# Side-chain substitutions in a minibinder against a YorD domain protein

The starting design was a helical minibinder of 87 residues, directed against the YorD domain-containing protein of bacteriophage SP-beta.

Target sequence: MDIATAIHNLKPEYEFGIEYVVEDINGTLTLTWLQDIEDKPTDEEIDAKIIELQADWDNQEYVRERIKKYPSIEEQLDMQYWDSVNGTTTWADKIAEIKSAHPKT

Starting binder: SEEILEILLEEGIRFLEELVEAFLRKGYGDREEKEVFVEELRFEKYRIVLEIRRVGREAGISPEVTRRIARRLARAFKRLVERVLNR

The two are predicted to dock like this:
């Protein structure tokens, strides 16, 4: 997880490109405050939030992999139609296959 | 001119819309999957903001104009998130 995501979680009322940006400056991701704000989160609060969010992000890899694998709605409707005509379960089998290949961690 | 930033904003919004439409075409987003997609979509919004800022700086456009453009992108992004989470 990164600085921008941490700030969004700590201060959802702040907007990237308005109150702050995070830019790659000479190979280093650098936080820049674009406005003089009294209640901005400290670097320590941001660093702690990054650690917390990184754990959540890592635990959600299975979700991201499932999303990439799901067929389009058009494909799913076609599978469901032919399953109805043929008395088969190809659609349900495909969904179960994707979920089992990328189980919740 | 400031027109380049308008073009970048419109192209950026269209790109985000295409990502949302592709996601929604799957029809199988439970709440957890939608929230993960929204986080990925937000990373793309960050990239669009940075490109607009870079081009604005190179073109000598004032930061106030760039901030107005970022505000418009934020409003468009919010509407796209609502489409994803409320679908």
């Amino acid at each position: 997880m990164d600085i921008a995501t941490a700030i969004h979680n700590l201060k959802p009322e702040y907007e990237f490109g308005i109150e702050y940006v995070v830019e790659d400056i000479n190979g280093t991701l650098t936080l820049t405050w674009l406005q003089d704000i009294e209640d901005k989160p400290t670097d320590e609060e941001i660093d702690a939030k990054i650690i917390e969010l990184q754990a959540d992000w890592d635990n959600q890899e299975y979700v991201r992999e499932r999303i990439k694998k799901y067929p389009s709605i058009e494909e799913q409707l076609d599978m469901q139609y032919w399953d109805s005509v043929n008395g088969t379960t190809t659609w349900a089998d495909k969904i179960a296959e994707i979920k089992s290949a990328h189980p919740k961690t | 001119s400031e027109e380049i930033l308008e073009i970048l904003l419109e192209e950026g919004i269209r790109f985000l819309e295409e990502l949302v439409e592709a996601f929604l075409r799957k029809g199988y987003g439970d709440r957890e999957e939608k929230e993960v997609f929204v986080e990925e979509l937000r990373f793309e919004k960050y990239r669009i903001v940075l490109e607009i800022r870079r081009v604005g700086r190179e073109a000598g456009i004032s930061p106030e104009v760039t901030r107005r453009i970022a505000r418009r992108l934020a409003r468009a992004f919010k509407r796209l998130v609502e489409r994803v989470l409320n679908r």

All structures and effects on binding described here were computed, not measured.

The binder's second helix supplied most of the interface. At one end, its Glu33 and Val36 rested against the target helix bearing Val63 and Ile67. In the middle, binder Glu40 and Phe43 met target Trp57. Farther along, binder Tyr46, Val49 and Leu50 gathered around target Phe16, flanked by salt bridges from Lys45 to target Glu15 and from Arg53 and Arg57 to target Glu23. The loop after the binder's first helix lay against target Tyr70, while the third helix touched the target loop containing Gly17 and Ile18.

Each mutant was compared with the baseline, the best design up to that point.

## 1. E39Q

With E39Q, predicted binding rose. Glu39, in the binder's second helix, had only grazed target Thr5 and Trp57. Glutamine, similar in size but uncharged and able to donate hydrogen bonds, bonded to target Thr5 and settled against Met1 and Trp57. A neutral amide is probably easier to bury in this partly nonpolar site than a carboxylate. This mutant became the baseline.

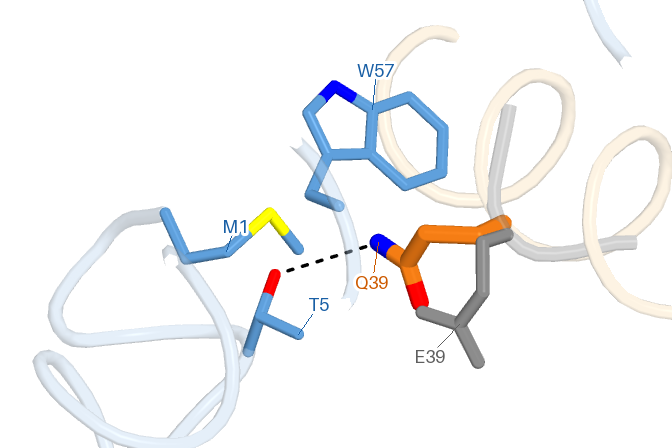
E39Q beside target Met1, Thr5 and Trp57, with the old side chain gray, the new one orange and target residues blue. Dashes in these pictures mark polar contacts in a single prediction; the text goes by what most predictions agree on, which may be fewer bonds.

## 2. L50N

The L50N mutant was predicted to bind on par with the baseline. Binder Leu50 had leaned on target Phe16 and Glu23. Asparagine still touched Phe16 and hydrogen-bonded to the backbone of target Val22, so a polar bond to the strand may have compensated for lost nonpolar contact. The baseline was unchanged.

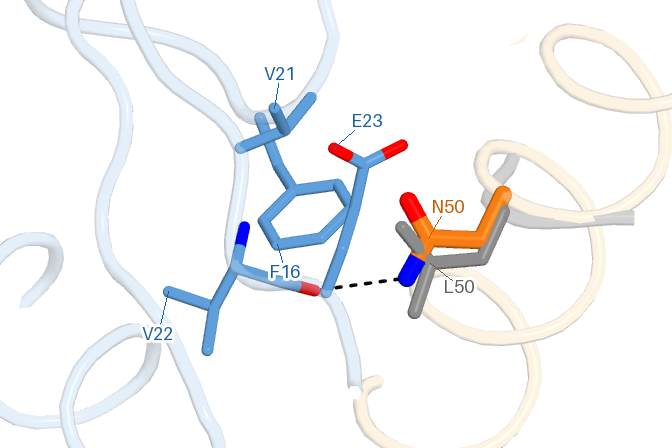
L50N with target Phe16, Val21, Val22 and Glu23.

## 3. Y28G and E40Y

Together, Y28G and E40Y were neutral for modelled binding and were not kept. Glycine removed the binder loop's aromatic ring from target Ile67 and Tyr70, along with its hydrogen bond to the Ile67 backbone. Binder Tyr40 retained the contact with target Trp57 and also reached Arg64. Either the effects cancelled or both were small.

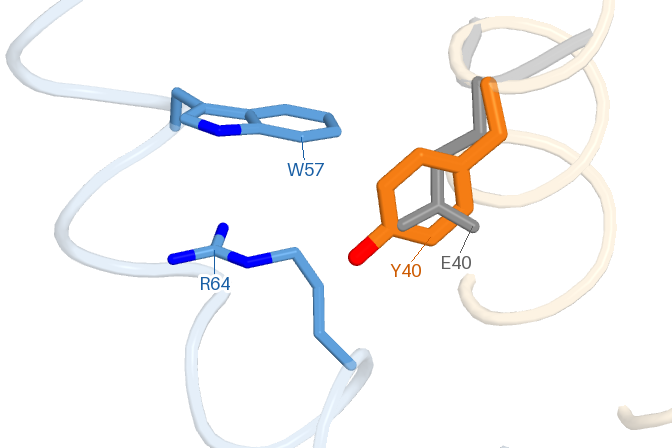
E40Y with target Trp57 and Arg64.

## 4. E33K, E40Y and Y46L

Combining E33K, E40Y and Y46L was expected to lower affinity greatly. The binder could no longer be placed reliably, leaving only the old contacts to interpret. Its Glu33 had hydrogen-bonded to target Tyr70, and its Tyr46 had touched target Phe16 and bonded to the Ala4 backbone. Since E40Y was tolerated in mutant 3, the charge reversal and the lost ring were the likelier causes.

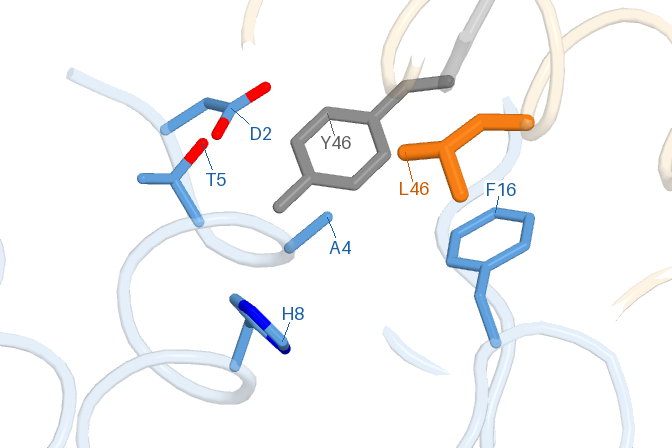
Y46L with target Ala4, His8, Phe16 and their neighbors.

## 5. R25M, Y28F and E40R

Predicted binding stayed level with R25M, Y28F and E40R, and none was retained. Binder Met25 exchanged a salt bridge to target Glu74 for nonpolar contact with Ile73, preserving the backbone hydrogen bond there. Binder Phe28 remained against target Ile67 and Tyr70 without tyrosine's hydrogen bond, while Arg40 found no lasting partner.

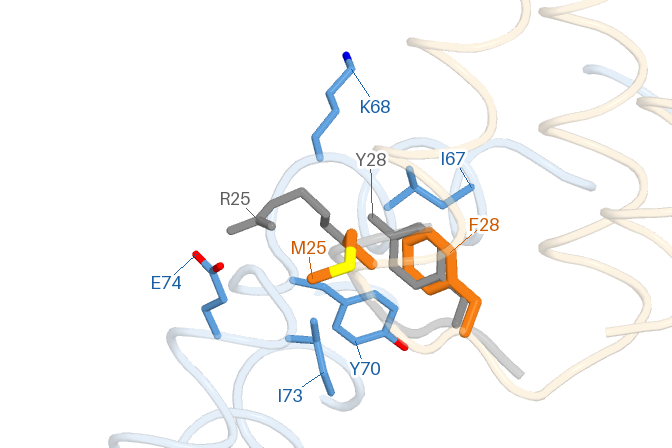
R25M and Y28F with target Ile67, Tyr70, Ile73 and Glu74.

## 6. Y28G

Y28G alone gave a binder computed to be about as tight as the baseline, which stayed in place. Glycine again gave up the contacts with target Ile67 and Tyr70, while binder Arg25 gained one with target Ser72. The tyrosine was evidently dispensable in this version of the loop. By comparison, E40Y had probably contributed little in mutant 3.

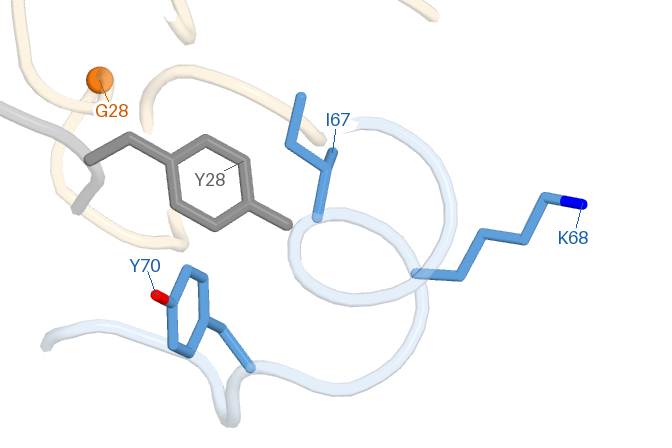
Y28G with target Ile67, Lys68 and Tyr70.

## 7. K26L, Y28V and Q39H

The modelled effect of K26L, Y28V and Q39H was neutral, and the set was not kept. Binder Leu26 lost lysine's hydrogen bonds to target Lys68 and Gln76, but Val28 met target Tyr70 and Ile95, and new salt bridges formed nearby. Binder His39 stayed against target Met1, Thr5 and Trp57 without glutamine's hydrogen bond. Gains and losses may have balanced.

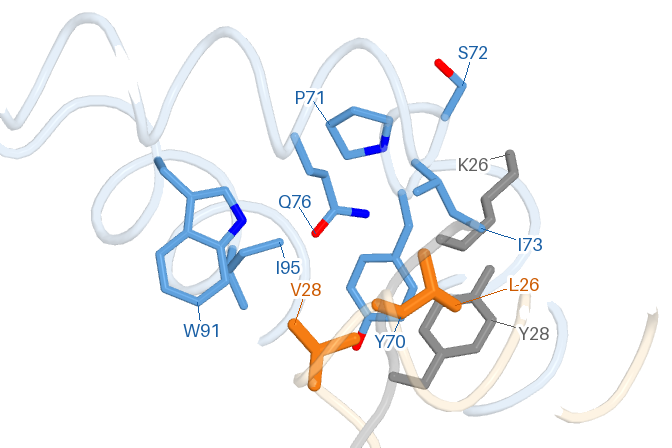
K26L and Y28V with target Tyr70, Gln76, Trp91 and Ile95.

## 8. K45R and R53D

K45R with R53D was expected to reduce affinity sharply. Binder Arg45 preserved the salt bridge to target Glu15. Binder Asp53, however, lost arginine's reach to target Val21 and Leu34 and placed a negative charge beside Glu23, its former salt-bridge partner. That repulsion was the most plausible cause, despite a new hydrogen bond to the backbone of target Asp24.

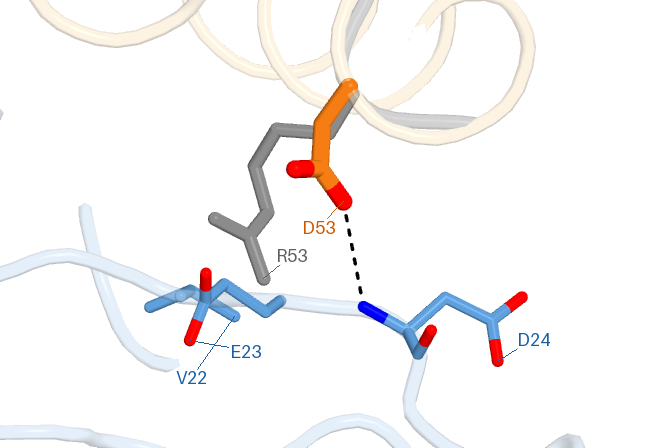
R53D with target Val22, Glu23 and Asp24, the old binder overlaid on the new pose.

## 9. E33K, K45R and A74E

Predicted binding dropped steeply with E33K, K45R and A74E. The binder adopted a different pose, in which none of the substituted residues held onto the target. Its Glu33 hydrogen bond to target Tyr70 was gone, and in the original pose its Glu74 would have faced the like-charged target Glu15. E33K had now appeared in two severe losses, although never alone.

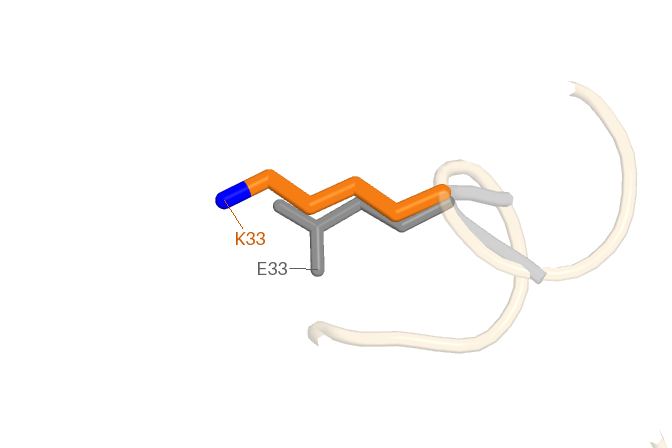
E33K with the old binder overlaid on the new pose and no target residue near enough to draw.

## 10. V49A

The V49A mutant was predicted to match the baseline and was not adopted. Like valine, binder Ala49 touched target Phe16, and the third helix adjusted its contacts with target Gly17 and Ile18. A methyl group apparently sufficed at this part of the nonpolar patch.

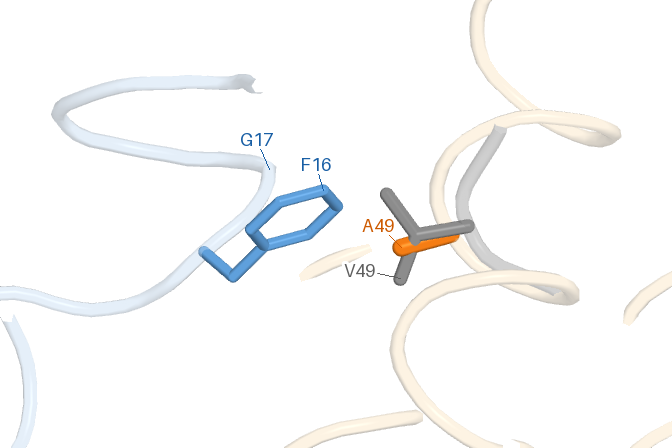
V49A with target Phe16 and Gly17.

## 11. E32W, R53V and R67L

E32W, R53V and R67L were jointly unfavorable for modelled binding. Binder Trp32 met target Gln60 and hydrogen-bonded to Tyr62, while Leu67, in the binder's third helix, shifted from target Ile18 to Gly17 and Val21. Binder Val53 touched target Phe16 and Glu23 but could form no salt bridge. As in mutant 8, losing Arg53 was a reasonable but unisolated explanation.

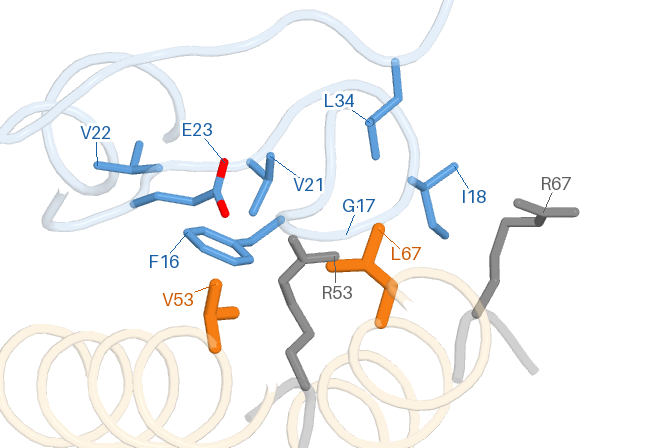
R53V and R67L with target Phe16, Ile18, Val21, Glu23 and Leu34.

## 12. R25I and Q39M

R25I with Q39M was expected to weaken affinity severely, and no dependable bound arrangement emerged. Nonpolar side chains had replaced binder Arg25, which paired with target Glu74, and binder Gln39, which bonded to target Thr5. Yet mutants 5 and 7 had each tolerated losing one of those interactions, so the contacts did not explain the size of the loss.

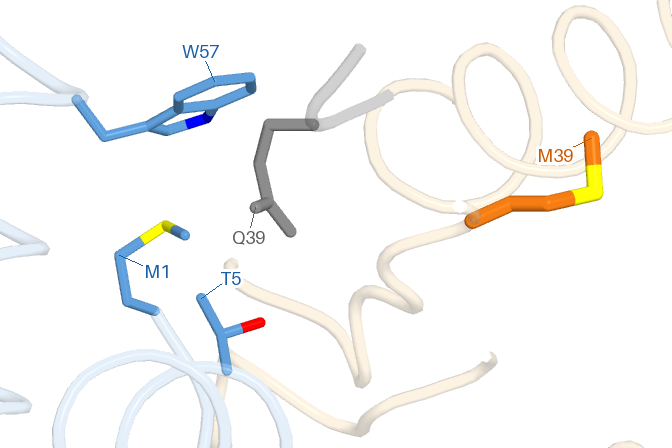
Q39M overlaid on the earlier pose, with target Met1, Thr5 and Trp57.

## 13. Y28F, F43W and L50N

Predicted binding rose with Y28F, F43W and L50N. Binder Trp43 kept phenylalanine's contacts with target Met1 and Trp57 and added hydrogen bonds to Asp2 and Thr5. An indole offers both a broad nonpolar face and an NH donor, which suits such a mixed site. Binder Phe28 lay against target Tyr70, Trp91 and Ile95, and Asn50 again bonded to the target's Val22 backbone.

L50N had been neutral alone and Y28F part of a neutral set, making F43W the likeliest contributor, though it was not tested separately. All three entered the new baseline.

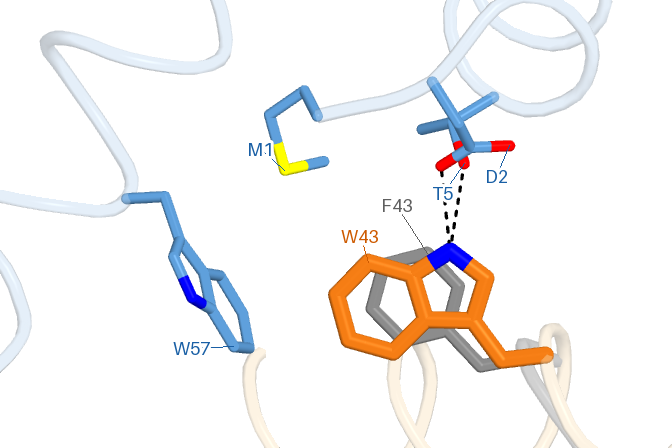
F43W with target Met1, Asp2, Thr5 and Trp57.

## 14. R25E

The R25E mutant was computed to bind about as well as the baseline, which was retained. This residue of the binder's first helix held target Ile73 through a hydrogen bond between backbones. Such a bond needs no particular side chain, which probably explained why reversing the charge mattered little.

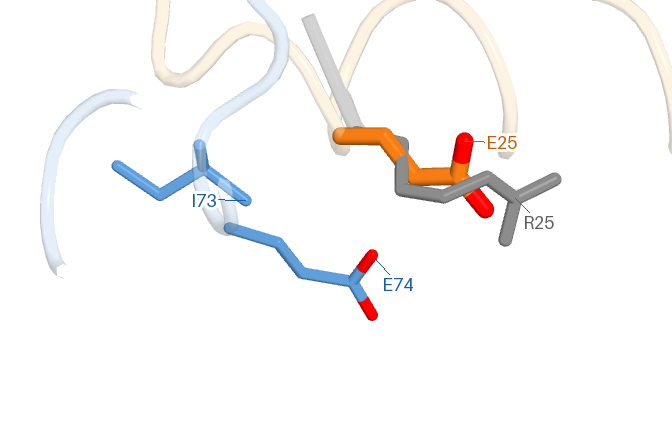
R25E with target Ile73 and Glu74.

## 15. R25E and G29P

R25E combined with G29P was favorable for modelled binding. Binder Gly29 had made no persistent contact, whereas proline rested on target Tyr70. Nearby, the binder's Gly27 backbone bonded to target Gln76, its Asp30 paired with target Lys99, and its Glu32 bonded to target Tyr62.

Because R25E alone was neutral, the gain pointed to proline, at least alongside Glu25. Proline restricts the backbone and may have steadied the loop in a shape that fitted the target. Both substitutions were carried forward.

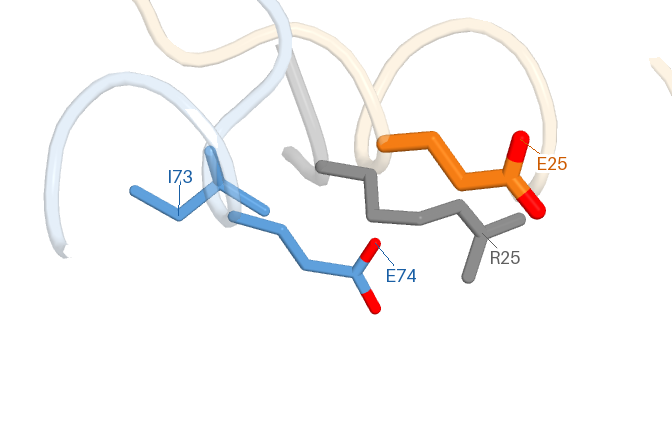
R25E in the double mutant, with target Ile73 and Glu74.

## 16. E25M

E25M was expected to lower affinity. Binder Met25 kept the backbone bond to target Ile73 and added side-chain contact there, but binder Gly27 lost its bond to target Gln76, and Phe28 left target Ile67 and Tyr70. Methionine had been tolerated in mutant 5, so its cost here may have come from disturbing the remodelled loop.

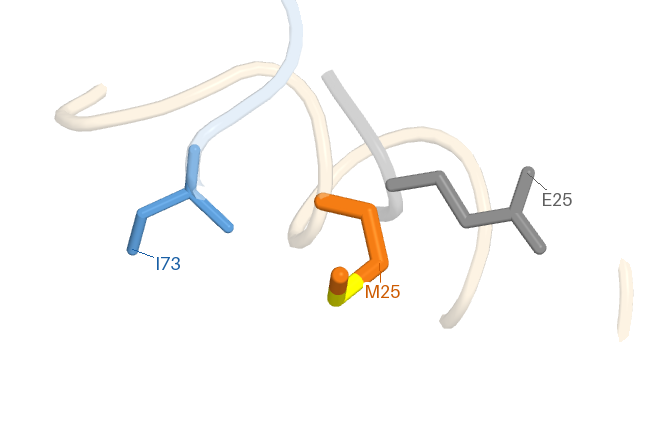
E25M with target Ile73.

## 17. F28L and Y46F

With F28L and Y46F, predicted binding fell. Binder Phe46 preserved tyrosine's contacts with target Ala4 and Phe16. Binder Leu28, in contrast, disengaged from target Ile67 and Tyr70, and its loop neighbors Gly27, Pro29 and Asp30 lost their partners. A ring at position 28, dispensable earlier, may have become useful beside proline, although a cost from Y46F could not be excluded.

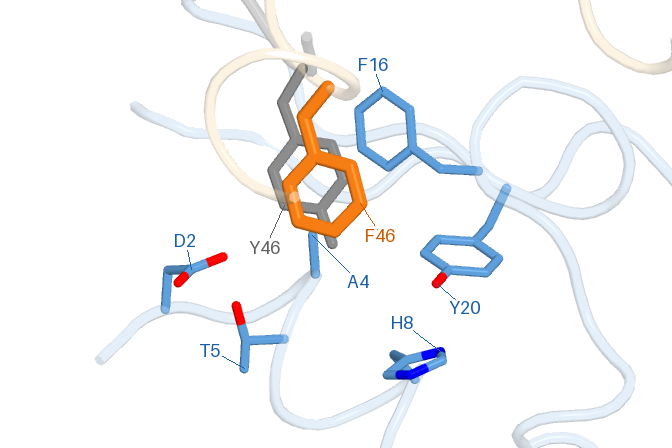
Y46F with target Ala4, His8, Phe16 and Tyr20.

## 18. E25N, E32S and E33H

The mutant carrying E25N, E32S and E33H was predicted to bind more loosely than the baseline. Binder Asn25 kept its backbone bond, but the short Ser32 lost the hydrogen bond to target Tyr62, and His33 lost that to target Tyr70. Loop contacts also fell away. This again fitted a role for binder Glu33 without isolating it.

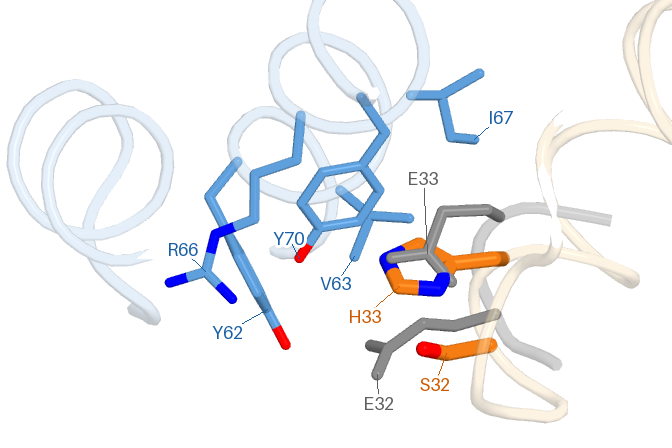
E33H and E32S with target Tyr62, Val63, Arg66, Ile67 and Tyr70.

## 19. V36L

V36L was unfavorable for computed binding. Binder Val36 had nestled among target Trp57, Gln60, Val63, Arg64 and Ile67. Leucine lost touch with Gln60 and Ile67, and the binder loop lost hydrogen bonds to target Tyr70 and Gln76. The longer side chain probably fitted poorly between the helices.

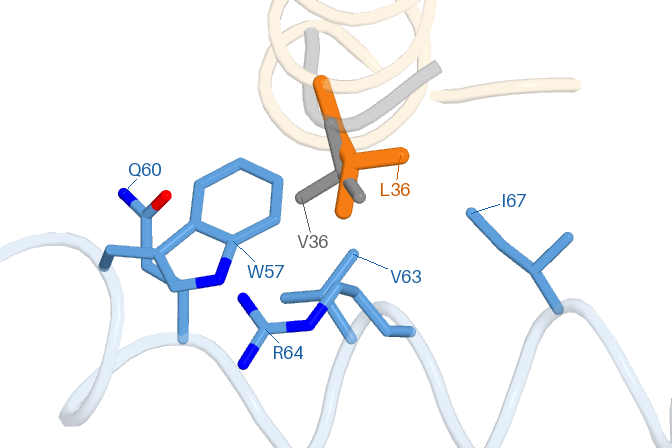
V36L with target Trp57, Gln60, Val63, Arg64 and Ile67.

## The final design and what the target wants

The best design was mutant 15, carrying R25E, Y28F, G29P, E39Q, F43W and L50N. It had a confidently modelled interface and was predicted to bind far better than the starting design.

Final binder: SEEILEILLEEGIRFLEELVEAFLEKGFPDREEKEVFVQELRWEKYRIVNEIRRVGREAGISPEVTRRIARRLARAFKRLVERVLNR

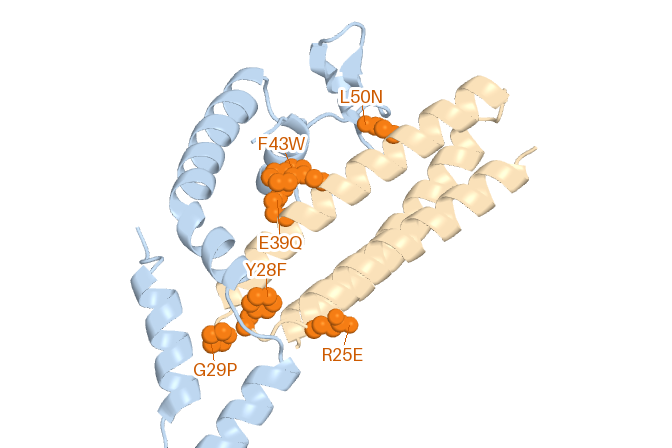
The final complex, with the target pale blue, the binder pale orange and side chains that differ from the start as orange spheres.

The predictions favored a central binder helix whose chemistry changed along its length. Facing the target patch of Met1, Thr5 and Trp57, they preferred uncharged side chains that could both pack and hydrogen-bond: Gln39 and probably Trp43. Binder position 36 was better served by compact valine than by leucine. Around target Phe16, the best design retained aromatic Tyr46, while position 49 tolerated alanine and position 50 accepted leucine or asparagine.

Toward the ends of that helix, the predictions favored keeping Glu33 opposite target Tyr70 and Arg53 opposite target Glu23. Every mutant that replaced either fared worse, though always with other substitutions present, and charge reversals there accompanied large losses.

In the binder loop, the preferred arrangement was Pro29 against target Tyr70, accompanied by Glu25 and Phe28. Once that arrangement had formed, the substitutions to avoid were those that loosened the loop's modelled hold on target Tyr70 and Gln76, even when they added a nonpolar contact of their own.